Side-chain changes in a minibinder against ribosomal protein bS6

The target was bS6 from Gemella, a protein of the small ribosomal subunit. The site lay mostly across its beta strands, where methionine, valine and tyrosine side chains sat among charged residues, and extended onto a neighboring loop.

Target sequence: MRKYEVMFAVQPRIDEEAKKAVVDRFVNILSEGAEAVEVKDLGKKRLAYEIEDFSDAYYYVVELTSATDASTKEFDRLAKISDDIIRHMVVRLEK

Starting binder, 82 residues: EILLPPGGQEYVFEKDGYIFYLYVDGDEDEDDQTAFALIVPASEFTEDYLKKEYEKYGKKYSKEEVNELKREFLELFKLAFQ

Predicted complex (target, then binder):
């Protein structure tokens, strides 16, 4: 079993219901075949500089435990093509 | 907006007057990725400064090394929200 920590940033021009749907979708992707899934809502943070004409974003960190990297690879693939995920980072923790 | 070579991802935040910066380029499918990390006073953070530092210290890292850079950056990033 491996621990993963996944950060992603959601674009700021999204209403609360659409944001919830995006977050739920990507958390569900990460949760496939995973245990101990915990989602931390870090809130809205002003970017140090603009990303794609955005000056802030909603940040989330998901912690999970999984035997494989299947869910994090699928997350990475889908996040790259999403219009709503403007940054993402997948980190494998050593324990 | 300050960008190093297109196609990579930049991660940046400011805390206590310092800029924390990480750049990662390359496909997750590749054995190595180009990465570059720095911490610098915000008053010194310019596009020219960043480009010069990247030319000097940007390099290929193994997947494990890139993961460690990301882990350290994310740890600091989370502390900045406190």
């Amino acid at each position: 079993m491996r621990k993963y920590e996944v950060m992603f940033a959601v674009q700021p021009r999204i209403d609360e219901e659409a944001k919830k749907a995006v977050v739920d979708r990507f958390v569900n992707i990460l949760s496939e075949g995973a245990e101990a899934v915990e989602v931390k809502d870090l809130g809205k943070k002003r970017l140090a500089y603009e990303i794609e004409d955005f000056s802030d974003a909603y940040y989330y960190v998901v912690e999970l435990t999984s035997a494989t990297d299947a869910s994090t690879k699928e997350f990475d693939r889908l996040a790259k093509i999403s219009d709503d995920i403007i940054r993402h980072m997948v980190v494998r923790l050593e324990k | 907006e300050i960008l190093l070579p297109p196609g990579g991802q930049e991660y940046v935040f400011e805390k206590d007057g310092y800029i924390f910066y990480l750049y990662v380029d390359g496909d997750e499918d590749e054995d190595d990725q180009t990465a570059f990390a720095l911490i610098v006073p915000a008053s010194e953070f310019t596009e020219d400064y960043l480009k010069k530092e990247y030319e000097k210290y940007g390099k290929k890292y193994s997947k494990e090394e890139v993961n460690e850079l990301k882990r350290e950056f994310l740890e600091l990033f989370k502390l900045a929200f406190q």

Every structure and outcome described here was computed, so statements about binding reflect a model's assessment of the interface and were never measured.

The binder engaged the site mainly through its first strand and second helix. On the strand, E10, Y11 and V12 met the target's A48, Y49, M7 and the stretch from R87 to M89. The helix ran from the target's R92, past M89 and M7, to Y59 and K45. Each variant was made from the running best and compared with it.

The first variant carried F77->M, in the binder's second helix, where the phenylalanine had rested against target Y59. The modelled interface improved, and this became the running best. Methionine kept the Y59 contact, while binder F81, a turn away, left target L42 and gained a hydrogen bond from its backbone to target K45. A slimmer, more flexible side chain may have let this end of the helix settle better.

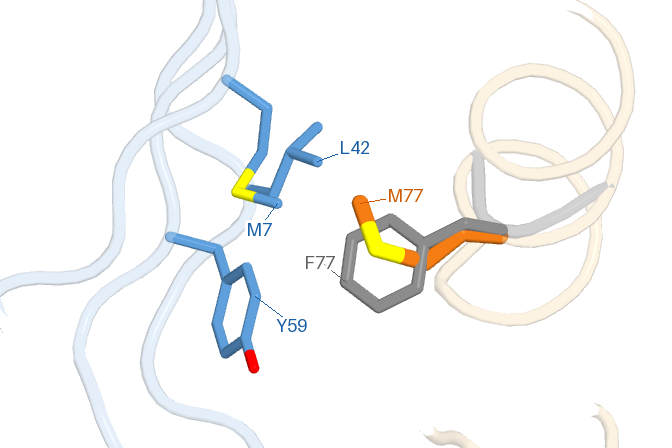
F77->M beside target M7, L42 and Y59, with the old side chain in gray, the new one in orange and target residues in blue. Dashes in these pictures mark polar contacts in a single prediction; the discussion ignores those that don't recur across predictions.

Next came F81->I, replacing the ring that lay against target K45 and Y59. The change was predicted to be deleterious. Isoleucine kept the backbone hydrogen bond and the packing at K45 but traded Y59 for L42, and binder F73 came off target M89. The short, branched side chain probably could not cover the same surface as the ring.

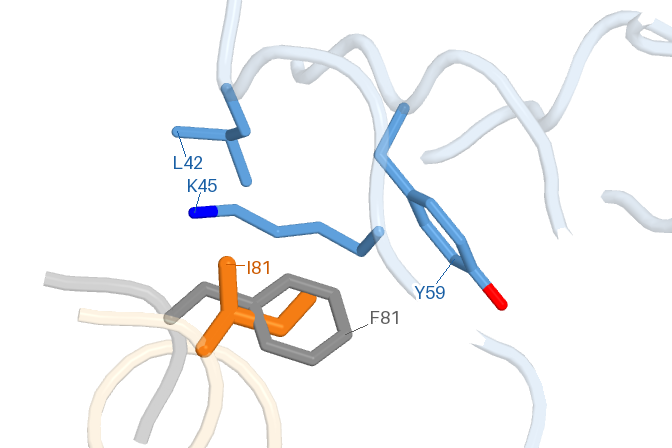
F81->I among target L42, K45 and Y59.

E1->I and N67->Q were made together. The binder's terminal E1 had only grazed target Y49 and R87, whereas N67, in the second helix, lay against target R92 and hydrogen-bonded to its backbone. The variant scored far below the running best. I1 settled on Y49, and Q67 kept the hydrogen bond but lost the packing, while binder R71 gained polar contacts with target R92 and E94. Glutamine's extra length may have spoiled a close fit, though neither change was tested alone.

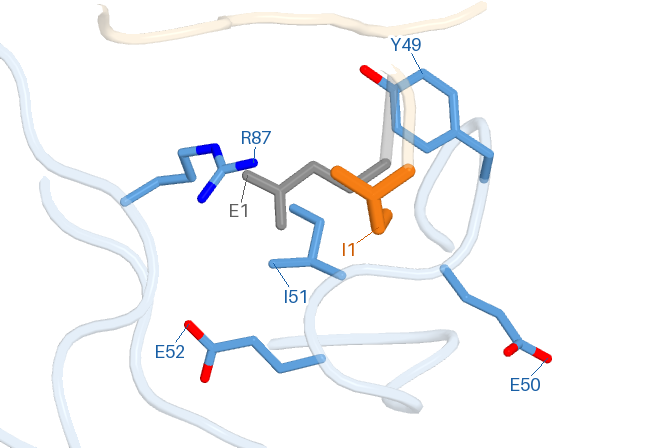
E1->I near target Y49, E50, I51, E52 and R87.

Another pair combined V12->M, at a strand position then touching target Y49, with M77->V, at the helix contact with target Y59. The calculation strongly disfavored it. M12 reached both A48 and Y49 on the target, but V77 had no stable partner, and the hydrogen bond from binder F81 to target K45 disappeared. Valine is short and a poor helix former, which made it the likelier culprit.

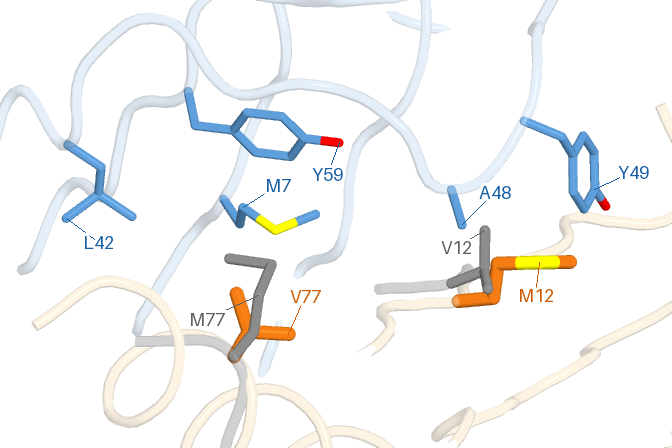
V12->M and M77->V with target M7, L42, A48, Y49 and Y59.

M77->V was then paired with Q9->S, at a strand residue that had just brushed target K80. The modelled interface deteriorated sharply. S9 made no lasting contact, and V77 left target Y59 and scarcely reached M7. As before, binder F81 lost its hydrogen bond and binder K78 its packing against target E5. The repeated damage pointed toward valine 77, although it was never isolated.

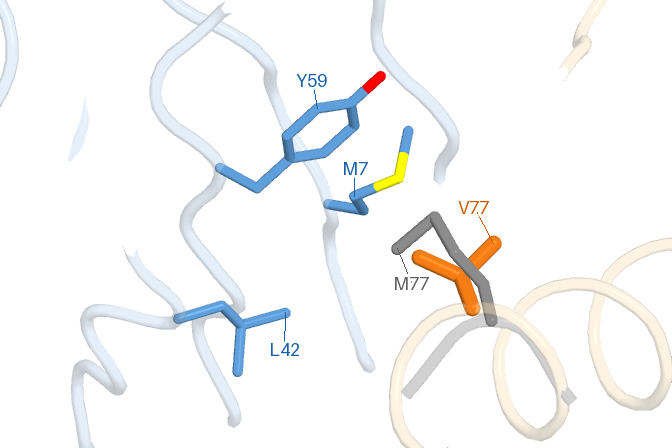
M77->V beside target M7, L42 and Y59.

The following variant joined I2->W, at a loop residue with no steady partner, to L74->F, at a helix residue seated on target E5 and M7. It scored below the running best. W2 merely skimmed target R87. F74 spread onto target V6, V61, M89 and V91 as well, but binder K78 lost its packing on E5 and V61, and binder Y11 its packing on H88. The ring seemed to gain ground at its neighbors' expense.

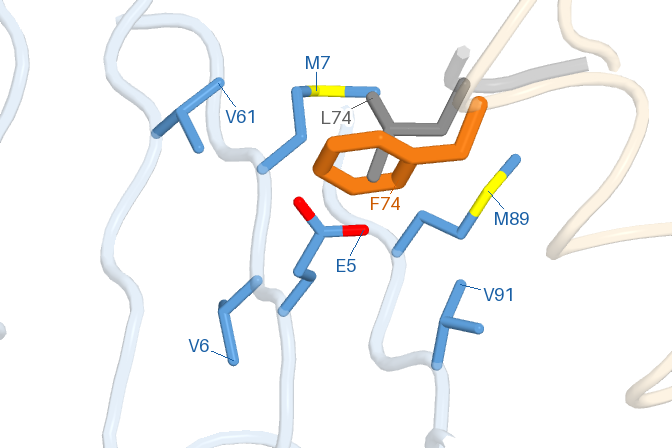
L74->F surrounded by target E5, V6, M7, V61, M89 and V91.

D29->P altered a binder loop that lightly touched target K73, and with it F81->E replaced the ring on target K45 and Y59. The pair was predicted to be strongly deleterious. P29 made no stable contact, while E81 formed a salt bridge with K45 and touched target L42, giving up Y59 and the backbone hydrogen bond. Salt bridges also appeared from binder D27 to target K80 and from binder K78 to target E63. Charge pairing apparently did not replace aromatic packing, though proline may also have strained the loop.

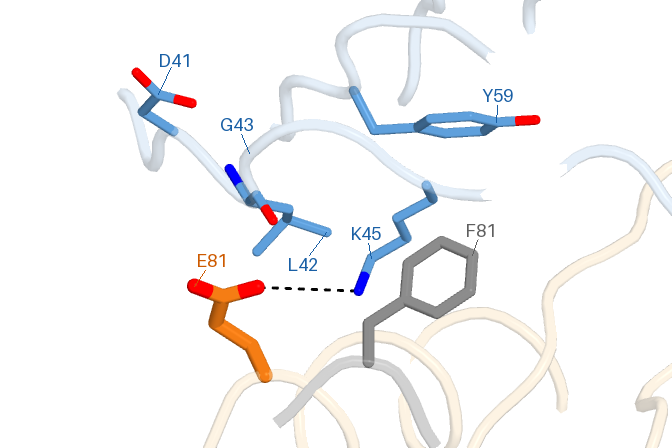
F81->E with target D41, L42, G43, K45 and Y59.

F45->R changed a binder loop residue that then had no consistent contact with the target. It was disfavored by the calculation. Arginine only grazed target A48, so the contacts did not explain the result, and the ring may have mattered to the binder's own fold.

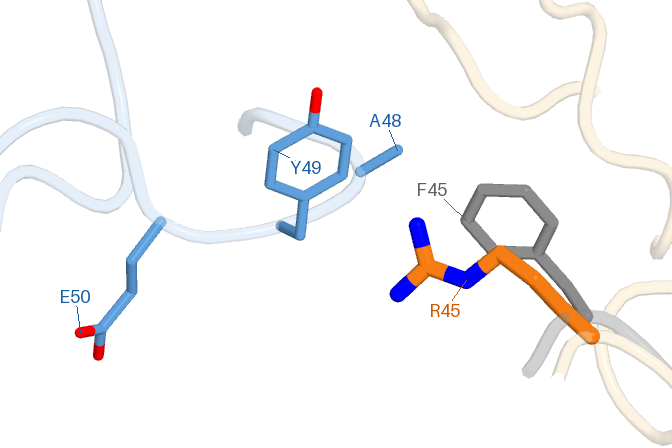
F45->R near target A48, Y49 and E50.

E1->W and Q9->T revisited two peripheral binder residues, the first faintly touching target Y49 and R87, the second target K80. Together they were predicted to be neutral and were not kept. W1 lay on Y49, T9 leaned on R87 and binder E28 paired with K80, while binder Y11 lost its packing on target H88. The gains at the rim were perhaps worth little, or were offset by that loss.

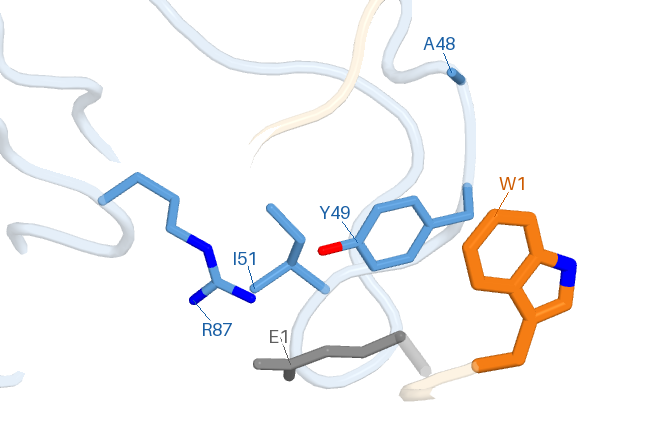
E1->W beside target A48, Y49, I51 and R87.

L74->F was also made alone, again replacing the leucine on target E5 and M7. The modelled interface deteriorated. The ring made the same broad contacts as before, binder K78 again lost target V61, and binder E75 came near the like-charged target E5. Phenylalanine was therefore unfavorable without any change at position 2, plausibly because its bulk disturbed the seating of the helix.

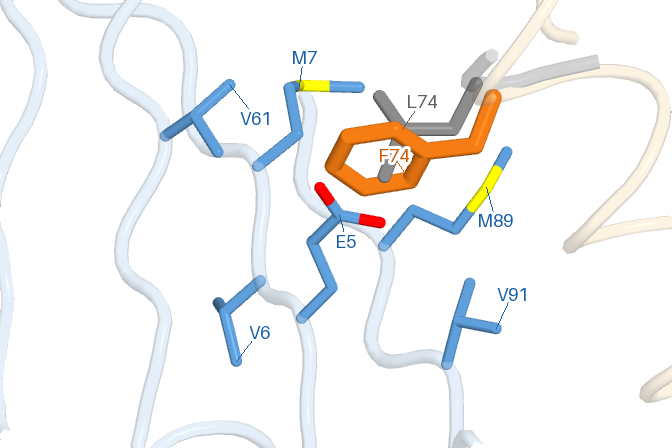
L74->F against target E5, V6, M7, V61, M89 and V91.

Y11->F removed the hydroxyl from a strand residue that nestled against target M7, H88 and M89 and hydrogen-bonded to the H88 backbone. The variant scored about level with the running best and was set aside. The hydrogen bond went, but the ring kept its packing and added target R87, suggesting that the ring supplied most of this position's value.

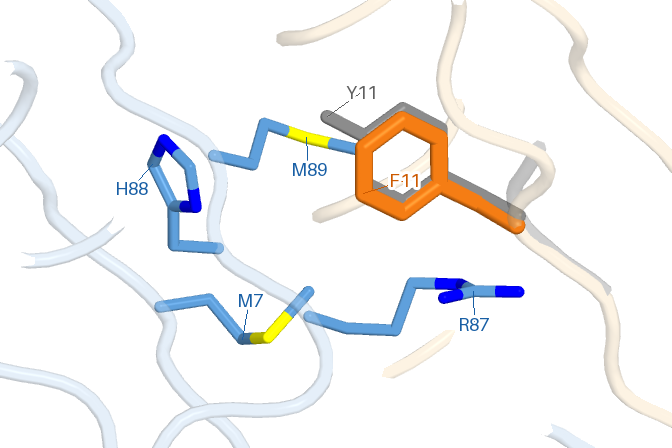
Y11->F among target M7, R87, H88 and M89.

F81->L put leucine in place of the ring on target K45 and Y59. The calculation disfavored it. Leucine retained both partners and the backbone hydrogen bond, and binder E1 even gained a backbone hydrogen bond with target E50, so the contacts offered no explanation. Taken with isoleucine and glutamate, the result suggested a preference for a broad, flat side chain here.

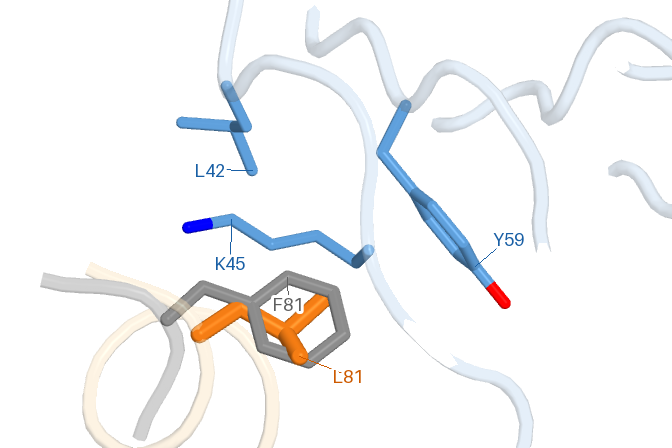
F81->L with target L42, K45 and Y59.

E72->Q removed a charge from a second-helix position with no regular target contact. It was predicted to be neutral and was not carried forward. Glutamine likewise stayed clear of the target, which probably accounted for the indifference, although binder F73 slipped off target M89.

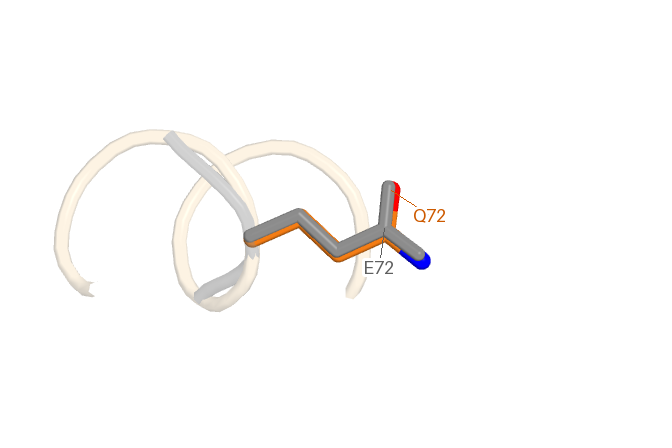
E72->Q, with no target residue near enough to be drawn.

N67->Y replaced the helix asparagine that both touched target R92 and bonded to its backbone. This variant scored below the running best. Tyrosine lay against target V91 and R92 but lost the hydrogen bond, and new contacts from binder E1 and K70 did not compensate. Glutamine had kept only the bond and tyrosine only the packing, so asparagine may have suited the position by providing both.

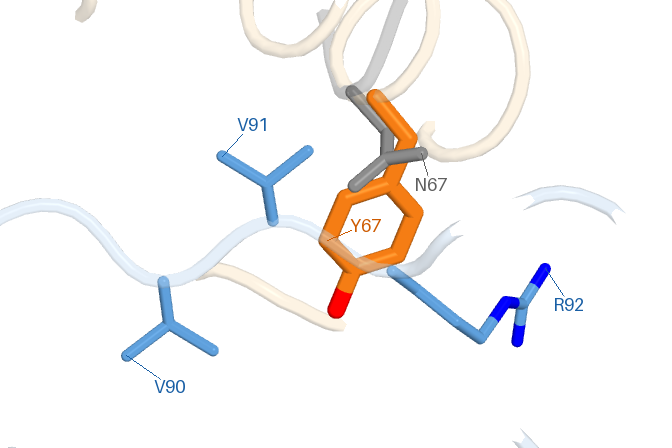
N67->Y alongside target V90, V91 and R92.

L3->N, at a loop position without a steady target partner, was combined with V12->A, at the strand contact with target Y49. The pair was predicted to be beneficial, and both changes entered the running best. N3 still had no stable contact, A12 stayed on Y49, and binder E10 gained a salt bridge with target R87. A smaller residue at 12 may have let the strand sit more favorably, but the credit could not be divided between the changes.

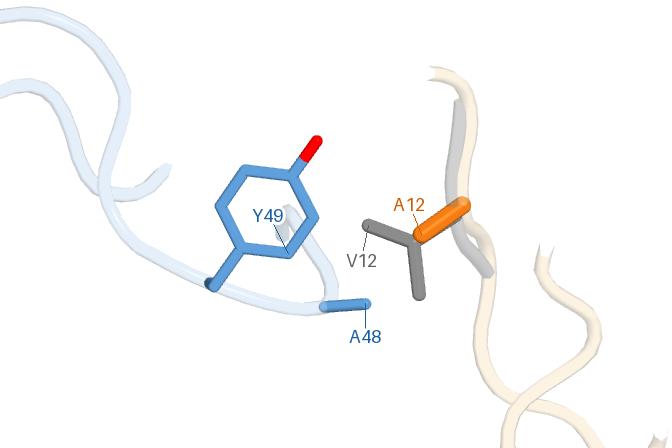
V12->A next to target A48 and Y49.

On that background, K70->I replaced a helix lysine that leaned on target M89. The modelled interface deteriorated greatly. Isoleucine touched both M89 and V91 on the target, yet binder E10 lost its salt bridge with R87 and its packing on Y49. A branched residue in the helix may have shifted the binder enough to disturb the strand's contacts.

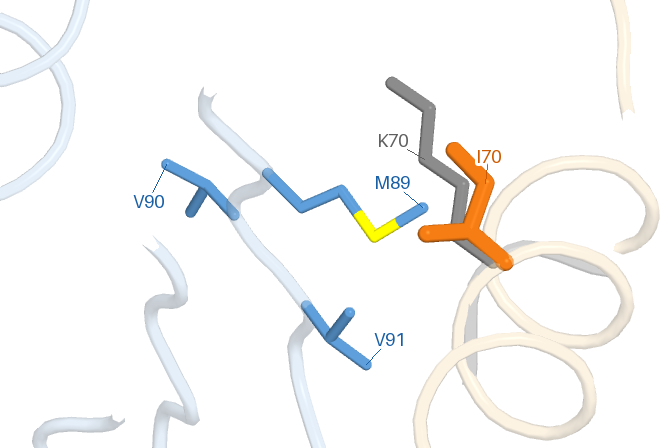
K70->I beside target M89, V90 and V91.

The best design overall carried L3->N, V12->A and F77->M. It scored far above the starting binder, and its interface was predicted with confidence.

Final binder: EINLPPGGQEYAFEKDGYIFYLYVDGDEDEDDQTAFALIVPASEFTEDYLKKEYEKYGKKYSKEEVNELKREFLELMKLAFQ

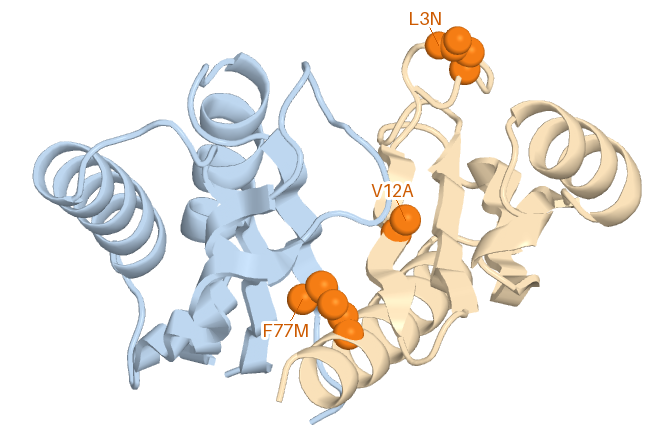
The whole final complex, with the target in pale blue, the binder in pale orange and the side chains that differ from the start as orange spheres.

The predictions favored a binder that held this target with a strand and a helix together. On the binder's strand, that meant a glutamate at 10 able to reach target Y49 and R87, an aromatic ring at 11 over target M7, H88 and M89, with the hydroxyl optional, and alanine at 12, at least in company with asparagine at 3. On the helix, they favored asparagine at 67 for the target's R92, lysine at 70 against M89, leucine at 74 on E5 and M7, methionine at 77 on M7 and Y59, and phenylalanine at 81 across K45 and Y59. Binder R71, F73 and K78 also lined the interface but were never varied.

The calculation argued against a bulky ring at binder position 67 or 74, isoleucine at 70, probably valine at 77, and the replacements tried for the phenylalanines at 45 and 81. Added contacts alone were a poor guide, and the predictions generally preferred side chains that fitted their own place while preserving the polar contacts with target K45, R87 and R92.